The target is the DUF4174 domain-containing protein from Roseivivax; the binder is a 94-residue minibinder.

Target sequence: MRRLPKWLAPSLIAALLGGAAMAQSDLFRTMPDPAELSNWRWENRLLFVIGGGQDDAAFDDQIERLRADPSGLRDRDLIVFTDPEGRSALSREFDAEGFAVVLVGKDGGVKRRETAPLALDSLYSTIDAMPMRRREMREDD

Starting design: SELTPKEKEILEALKVFNPTEKDIDTFKDIMKEVREKGAENMDDEEFASLFSLVKKVVKRSKEGKEPFEKLKAKMKKYFKDVPRVVKLVDELKV

Here is the predicted structure of the unmutated complex.
Amino acid sequence: MRRLPKWLAPSLIAALLGGAAMAQSDLFRTMPDPAELSNWRWENRLLFVIGGGQDDAAFDDQIERLRADPSGLRDRDLIVFTDPEGRSALSREFDAEGFAVVLVGKDGGVKRRETAPLALDSLYSTIDAMPMRRREMREDD
Amino acid sequence: SELTPKEKEILEALKVFNPTEKDIDTFKDIMKEVREKGAENMDDEEFASLFSLVKKVVKRSKEGKEPFEKLKAKMKKYFKDVPRVVKLVDELKV
């Protein structure tokens, strides 16, 4: 059994998740320029996940949590913008130093800003309390 | 409840973009909430449903700039006493 390389199992898991990650490409995007944000106003809620650089465990944890529930993200019209290096113009406008996660509502206002990974149920509680989200949930009935 | 005359003016301007019956029903529900709360008592998040509906209907229709500016003019007339909302309407783009 020592002849089976340990990397083989992680590679097989990554291959399976690779297909799911490609199907989620419209949910997870690279950071836009600040001027592009108006394109999503009144259409999407935006979640910015900003890393502190190489090997940021908080960044990896946040992305893993988000990837576990793509339907919950889509149902809330979320787009996730990632900046693993934290060096984008928009990350600087959020004044991020190290890991940060920022929620922007459909009105373009910042609703949450955290320096630790955000639990999905906490994220969803914040969104589901919004007046427009309450209307969206009524309209789906 | 019935739309007011000024709300009917907004609806007529919106109809140029061929909203569905569901879109029209959504508009009526939203305007009922605006009337009941008063626009001055609503924040930007509470207006998100109106602007989301307008943006969706206008984008889908492929109509030109002039009908959209007319729609915005009717909206600004309705919200004239609430400068914050007039500014939001001015900033609305498709």

Every structure here is modelled, and each change in binding is read from how a structure prediction model rates that variant's interface; nothing is measured.

## Variant 1: Glu91→Lys

Glu91 sits on the binder's helix 5 and forms a salt bridge with target Arg41. Judged against the working design, Glu91→Lys is predicted to confer diminished binding to the target, so Glu91 stays. Lys91 makes no steady contact. Elsewhere, binder Glu45 gains a side-chain hydrogen bond to the backbone of Met132. The likely reason is charge: lysine and Arg41 are both positive, so attraction becomes repulsion.

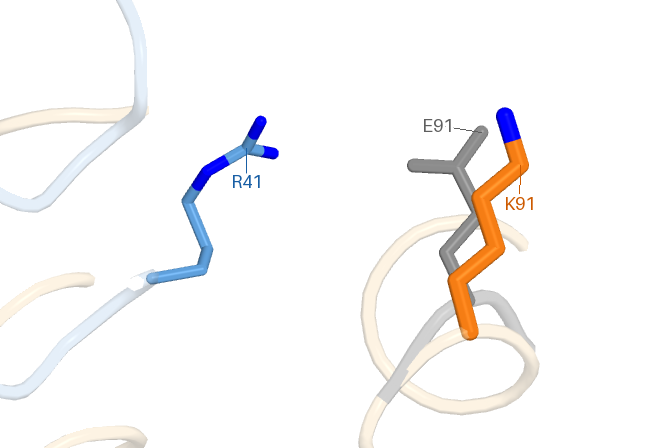
Glu91→Lys near target Arg41, with the old side chain gray, the new one orange and the target blue. Each close-up shows one of several predicted models, with close polar atoms joined by dashes; the text counts only contacts that most of the models share.

## Variant 2: Asp44→Thr + Phe51→Leu

Both residues lie on helix 3. Asp44 rests against target Asp107, an uncomfortable pairing of like charges, while Phe51 covers target Trp42. The double change seems to do nothing to predicted binding, and the working design is unchanged. Thr44 now touches Trp42 as well as Asp107, Leu51 still covers Trp42, and Glu45 gains a salt bridge with Lys111. Relief of the charge clash may be offset by the loss of an aromatic ring, but the pair cannot show this.

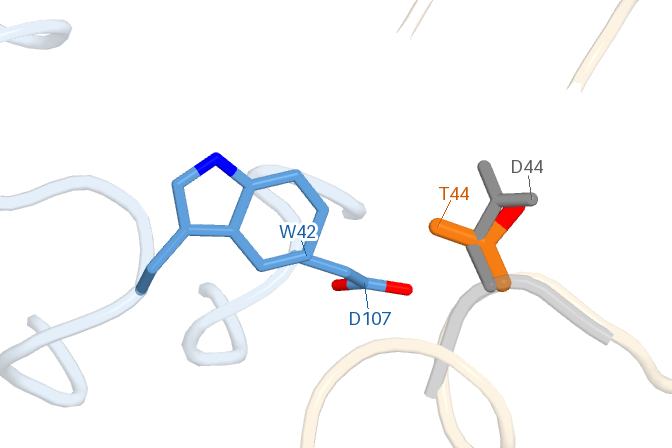
Asp44→Thr beside target Trp42 and Asp107.

## Variant 3: Asp25→Glu

Asp25, on helix 2, has no steady contact with the target. Bottom line on Asp25→Glu: predicted binding is unaffected, and aspartate stays. Glu25 makes no steady contact either. The replacement keeps the charge and adds only a little length, away from the interface, so a neutral result is unsurprising.

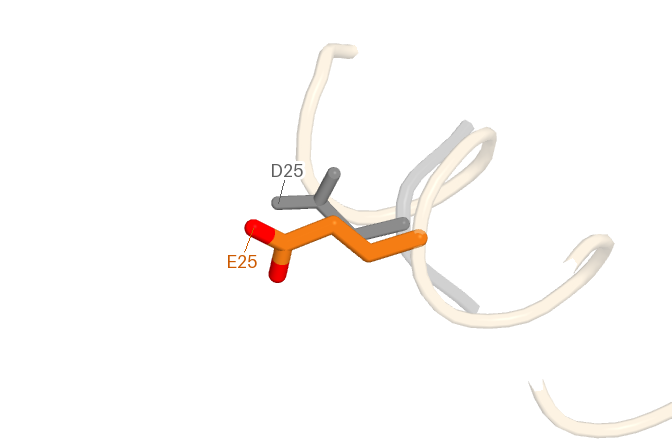
Asp25→Glu, with no target residue close enough to be drawn.

## Variant 4: Lys55→Ala

Lys55, on helix 3, is busy: its side chain hydrogen-bonds to the backbone of target Asn39 and Arg41, and it forms a salt bridge with Glu43. What Lys55→Ala does to predicted binding is weaken it, so lysine stays. Ala55 only grazes Trp42 and Glu43. Glu45 picks up a salt bridge with Lys111, which evidently does not compensate. Alanine's short, uncharged side chain probably cannot replace any of lysine's polar contacts.

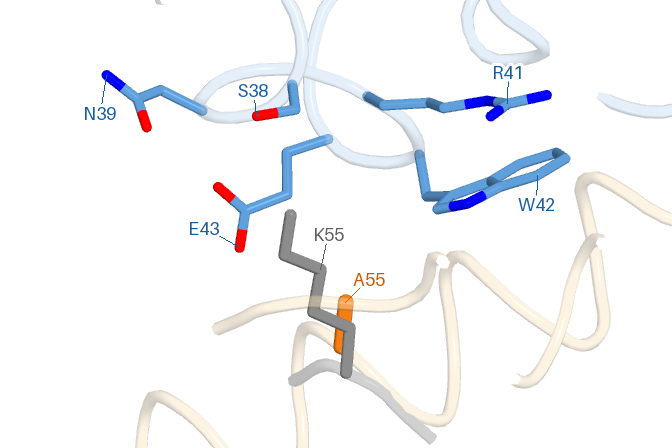
Lys55→Ala near target Ser38, Asn39, Arg41, Trp42 and Glu43.

## Variant 5: Asp29→His + Lys55→Arg

Asp29, on helix 2, makes slight contact with target Arg135; Lys55 holds the contacts just described. Applied to the working design, this pair is predicted to disfavor binding strongly, and neither replacement is kept. His29 lightly touches Arg135 and Arg138. Arg55 keeps the salt bridge with Glu43 and gains contact with Trp42, but loses the hydrogen bonds to Asn39 and Arg41. Positive charge alone may therefore not be enough at position 55, though His29 could share the blame.

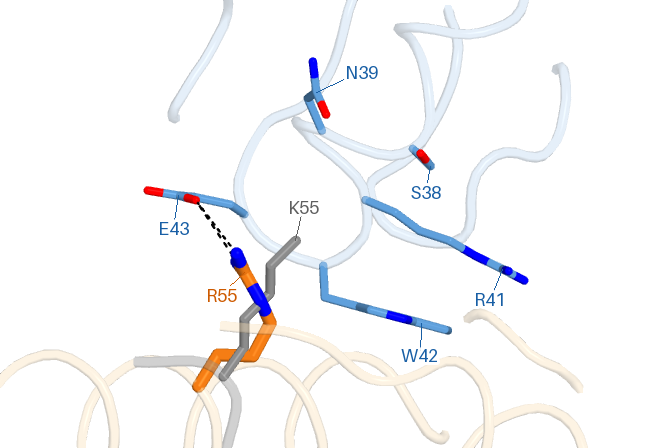
Lys55→Arg near target Ser38, Asn39, Arg41, Trp42 and Glu43.

## Variant 6: Leu92→Phe

Leu92 lies in the loop near the binder's C-terminus, against target Trp42. Judged against the working design, Leu92→Phe is predicted to confer improved binding to the target, and Phe92 is carried forward. It still sits against Trp42, and Glu45 now forms a salt bridge with Lys111. A larger, aromatic side chain plausibly suits tryptophan. The salt bridge is a weaker explanation, since it also appears in variants 2 and 4 without a predicted gain.

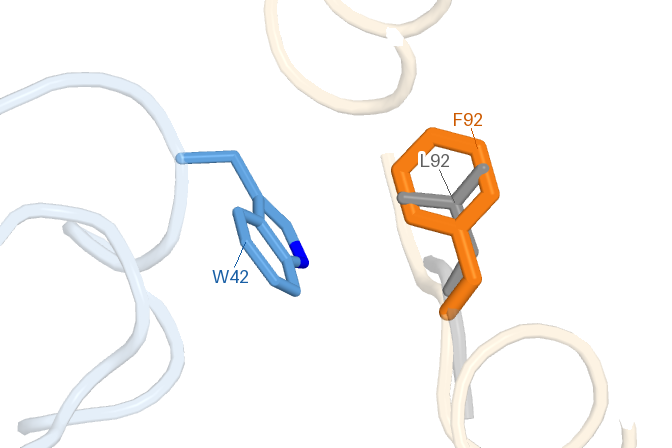
Leu92→Phe against target Trp42.

## Variant 7: Glu45→Asp

In the working design, helix 3 residue Glu45 pairs with target Lys111 and touches Met130 and Pro131, but also lies near like-charged Asp107. The Glu45→Asp change seems to do nothing to predicted binding, so glutamate stays. Asp45 loses the salt bridge and the contacts with Met130 and Pro131, while its backbone gains a hydrogen bond to Asp107. That bond may offset what the shorter side chain gives up.

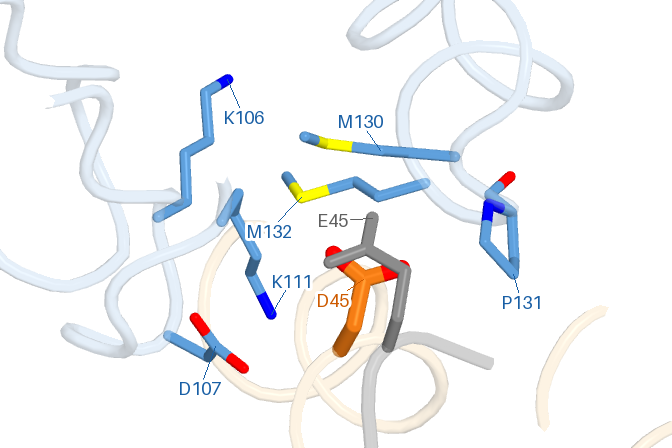
Glu45→Asp near target Lys106, Asp107, Lys111, Met130, Pro131 and Met132.

## Variant 8: Asp44→Asn + Phe47→Leu

Asp44 presses against target Asp107, charge against like charge; Phe47, also on helix 3, has no steady target contact. Bottom line on the pair: improved predicted binding, and both replacements are carried forward. Asn44 still rests on Asp107, Leu47 touches nothing steadily, and Leu88 on helix 5 now meets Trp42. Removing a negative charge beside Asp107 is a plausible cause, but Phe47→Leu is not tested separately.

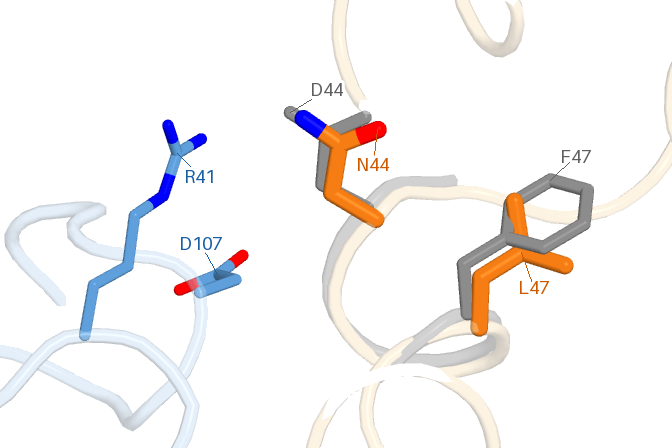
Asp44→Asn + Phe47→Leu near target Arg41 and Asp107.

## Variant 9: Glu45→Tyr + Ala48→Ser

Glu45 has its salt bridge with target Lys111; Ala48, one helical turn along, nestles against Trp42 and Met132. What this pair does to predicted binding is weaken it, and the working design stands. Tyr45 touches Asp107, Lys111, Met130 and Pro131, and Ser48 keeps its neighbors. Binder Lys22 reaches Glu139, but Asn44, Glu46 and Leu88 lose their contacts with Asp107, Pro131 and Trp42 respectively. Neutral tyrosine cannot replace the salt bridge, which may contribute.

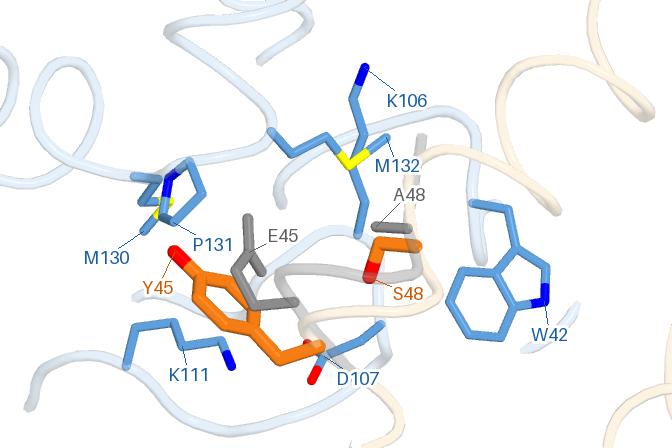
Glu45→Tyr + Ala48→Ser near target residues including Trp42, Asp107, Lys111, Pro131 and Met132.

## Variant 10: Glu45→Arg + Glu46→Pro

Glu45 is as before, and its neighbor Glu46 touches target Pro131. Applied to the working design, this pair is predicted to disfavor binding strongly; neither replacement is kept. Arg45 retains only Pro131, and Pro46 has no steady contact. Asn44, Ala48 and Leu88 also lose contacts with Asp107, Met132 and Trp42, while Lys22 gains Glu139. Arginine brings positive charge toward Lys111, a likely handicap, but the proline's share is unknown.

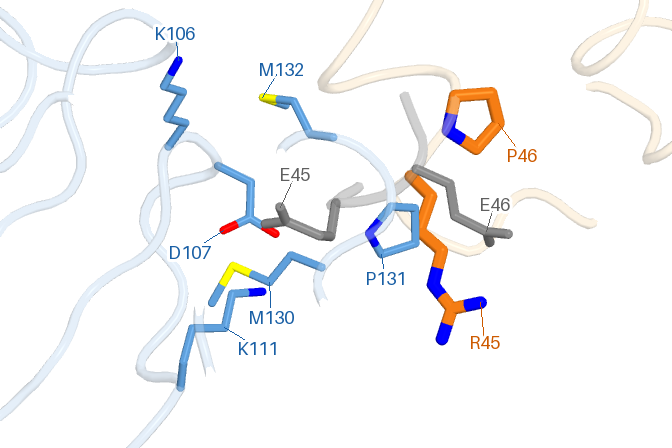
Glu45→Arg + Glu46→Pro near target residues including Asp107, Lys111, Pro131 and Met132.

## Variant 11: Glu45→Gly + Ser49→Val

Here Glu45 changes together with Ser49, a helix 3 residue that lightly touches target Met132 and Arg135. Judged against the working design, the pair is predicted to confer no change in binding to the target, so both original residues stay. Gly45 has no side chain for Lys111, but its backbone hydrogen-bonds to Asp107. Val49 sits more firmly against Met132 and Arg135. That added apolar contact may balance the lost salt bridge.

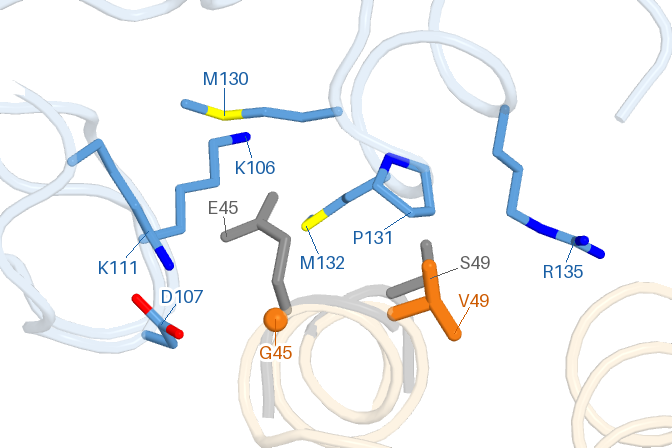
Glu45→Gly + Ser49→Val near target residues including Asp107, Lys111, Met132 and Arg135.

## Variant 12: Phe92→Leu

This replacement restores the starting residue at position 92, where Phe92 now covers target Trp42. The Phe92→Leu change seems to do nothing to predicted binding, and phenylalanine stays. Leu92 meets Trp42 only lightly, while Ser52 moves into contact with it. Perhaps other residues now cover the tryptophan well enough. Phenylalanine's earlier advantage thus appears to depend on the rest of the design.

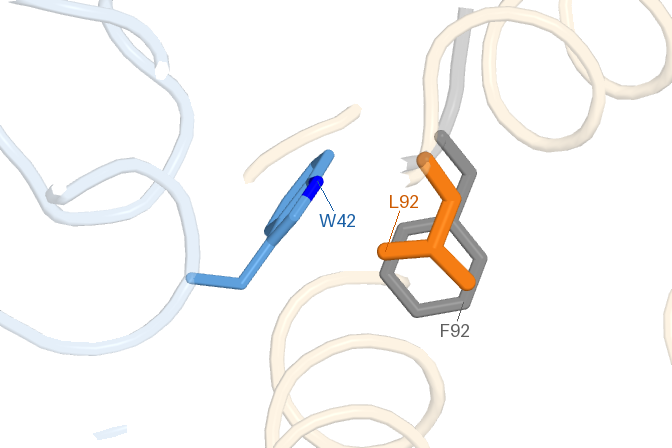
Phe92→Leu against target Trp42.

## Variant 13: Asn44→His + Glu46→Leu

Asn44 rests on target Asp107 and Glu46 on Pro131. Bottom line on the pair: poorer predicted binding, and the working design is unchanged. His44 barely reaches Asp107, and Leu46 gives up Pro131 for a faint touch on Arg135. Leu88 loses Trp42 and Glu91 loses its salt bridge with Arg41, although Glu45 gains a side-chain hydrogen bond to the Met132 backbone. Poorer contact at both replaced positions fits the result, without showing which matters more.

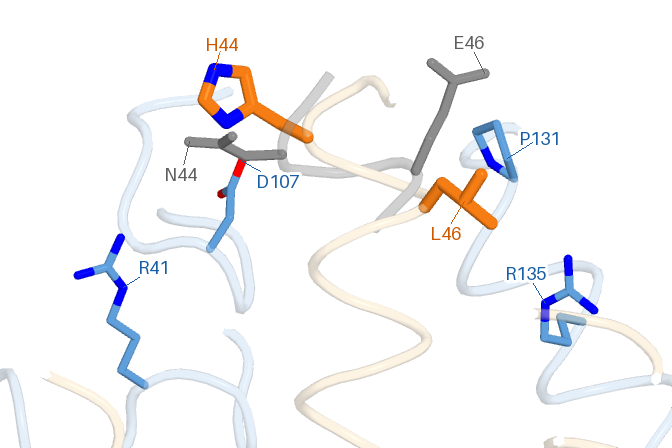
Asn44→His + Glu46→Leu near target Arg41, Asp107, Pro131 and Arg135.

## Variant 14: Ala48→Phe + Lys93→Ser

Ala48 fits against target Trp42 and Met132; Lys93, in the C-terminal loop, has no steady contact. What this pair does to predicted binding is weaken it severely, so both original residues stay. The model offers no dependable arrangement of the complex, leaving no new contacts to interpret. Phenylalanine may simply be too bulky where alanine sits close to the target, though the pair leaves this unproven.

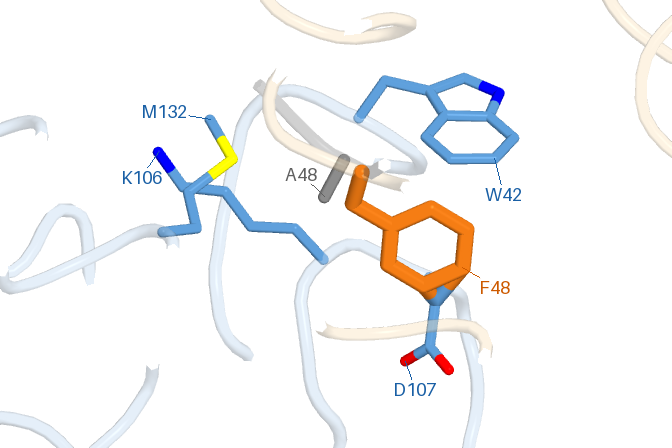
Ala48→Phe near target Trp42, Lys106, Asp107 and Met132.

## Variant 15: Ala39→Pro

Ala39 lies in a loop, without steady target contact. Applied to the working design, Ala39→Pro is predicted to be binding-neutral, and alanine stays. Pro39 makes no steady contact either. Loops often accept proline, and this one lies away from the interface.

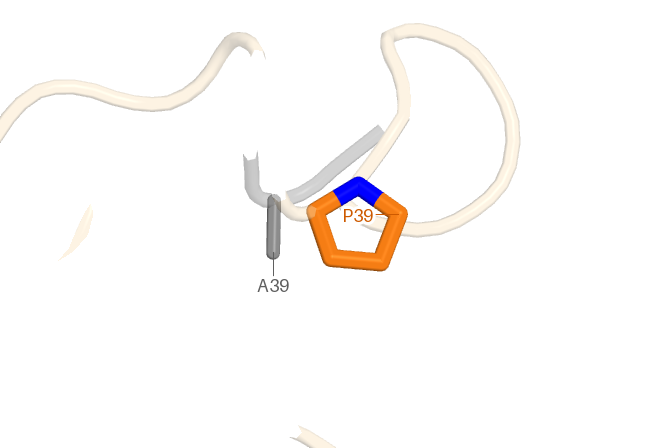
Ala39→Pro, with no target residue close enough to be drawn.

## Variant 16: Ile30→Phe + Asn44→Arg

Ile30, on helix 2, lies against target Arg135, and Asn44 against Asp107. Judged against the working design, the pair is predicted to confer no change in binding to the target; neither replacement is kept. Phe30 keeps Arg135. Arg44 touches Trp42 and Asp107 and hydrogen-bonds to the Asp107 backbone, but lies near like-charged Arg41. Lys22 and Thr26 gain Glu139, while Leu88 loses Trp42 and Glu91 loses Arg41. Repulsion from Arg41 may cancel the gains.

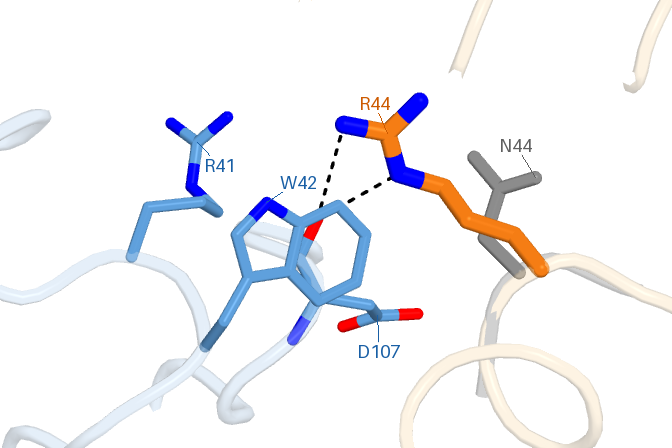
Asn44→Arg near target Arg41, Trp42 and Asp107.

## Variant 17: Asn44→Asp + Ser52→Lys

The first replacement restores the starting Asp44. The second alters Ser52, on helix 3, whose side chain hydrogen-bonds to the backbone of target Trp42 and which also touches Met132. The pair seems to hurt predicted binding badly, and the working design stands. Asp44 still meets Asp107. Lys52 forms a salt bridge with Glu136, but loses the Trp42 hydrogen bond and lies near like-charged Lys106. Glu45 also gives up Lys111. The returning negative charge beside Asp107 may add to the harm.

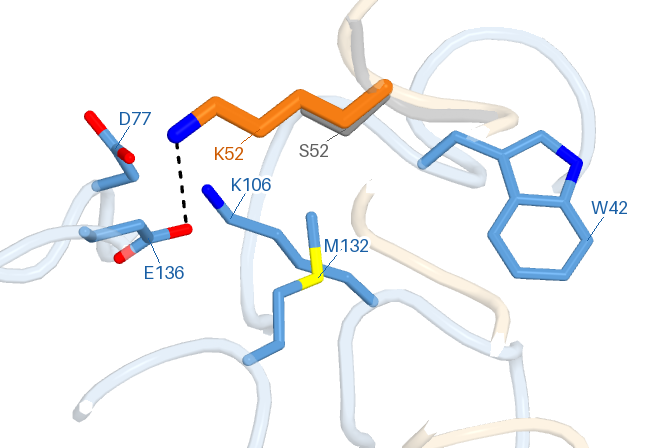
Ser52→Lys near target Trp42, Asp77, Lys106, Met132 and Glu136.

## Variant 18: Glu45→Asp + Ser49→Pro

Glu45 pairs with target Lys111, and Ser49 grazes Met132 and Arg135. Bottom line on the pair: improved predicted binding, and both replacements are carried forward. Asp45 hydrogen-bonds through its backbone to Asp107 and through its side chain to the Met132 backbone. Pro49 sits firmly against Met132 and Arg135. Ile30 and Ser52 lose contacts with Arg135 and Met132. Proline's apolar surface plausibly suits Met132; Asp45 alone is neutral in variant 7, though in an earlier background.

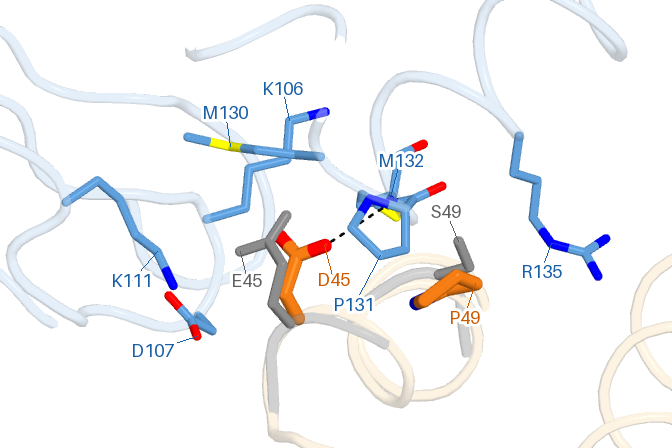
Glu45→Asp + Ser49→Pro near target residues including Asp107, Lys111, Met132 and Arg135.

## Variant 19: Pro49→Leu + Leu88→Tyr

Pro49 covers target Met132 and Arg135, and Leu88 meets Trp42. What this pair does to predicted binding is weaken it greatly, so neither replacement is kept. Leu49 and Tyr88 hold the same neighbors as before, so their own contacts do not explain the drop. Nearby, however, Asp45 loses its backbone hydrogen bond to Asp107, and Asp29 loses a salt bridge with Arg135. The new side chains may disturb how the helices sit.

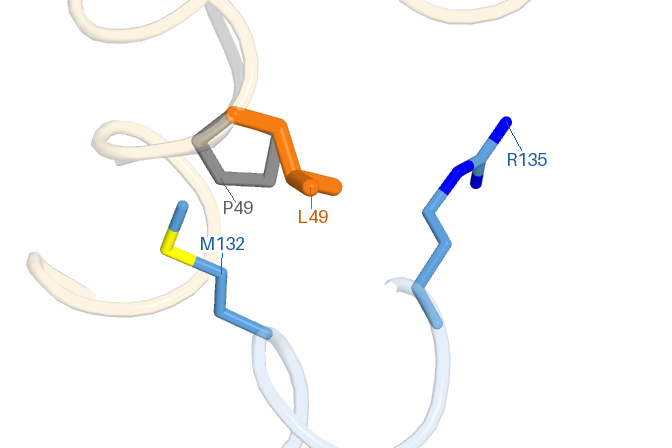
Pro49→Leu near target Met132 and Arg135.

## The final design

The best design overall is the working design from variant 18. It carries Asp44→Asn, Glu45→Asp, Phe47→Leu, Ser49→Pro and Leu92→Phe, and its predicted binding is far better than the start's.

Final design: SELTPKEKEILEALKVFNPTEKDIDTFKDIMKEVREKGAENMDNDELAPLFSLVKKVVKRSKEGKEPFEKLKAKMKKYFKDVPRVVKLVDEFKV

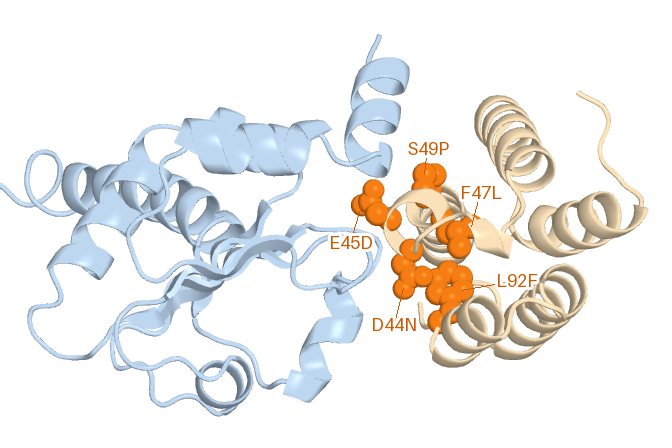
The whole final complex, target pale blue and binder pale orange, with the side chains that differ from the start as orange spheres.

## What this target wants from a binder

The predictions favor a helix 3 that carries most of the interface, supported by helices 2 and 5 and the C-terminal loop. Target Trp42 wants apolar cover, supplied by Ala48, Phe51, Leu88 and Phe92. Position 48 appears to need a small residue, while position 92 accepts leucine or phenylalanine, depending on the background.

Charge should complement the target. Glu91 suits Arg41, and lysine is predicted to be worse there. Lys55 suits Glu43 and the nearby backbone; alanine is predicted to be worse, and arginine fares badly in a pair. Asp29 and Glu33 face Arg135. Beside Asp107, neutral Asn44 looks preferable to aspartate, though its gain arrives together with Phe47→Leu.

Position 45 tolerates aspartate, while tyrosine and arginine appear only in weakened pairs. Proline at 49 looks favorable against Met132, but is never tested alone. Ser52 is best kept small and polar, judging from one paired variant. The things to avoid are like charges facing each other, bulk at position 48 and the loss of Lys55's hydrogen bonds. Changes far from the interface, as at positions 25 and 39, are predicted to matter little.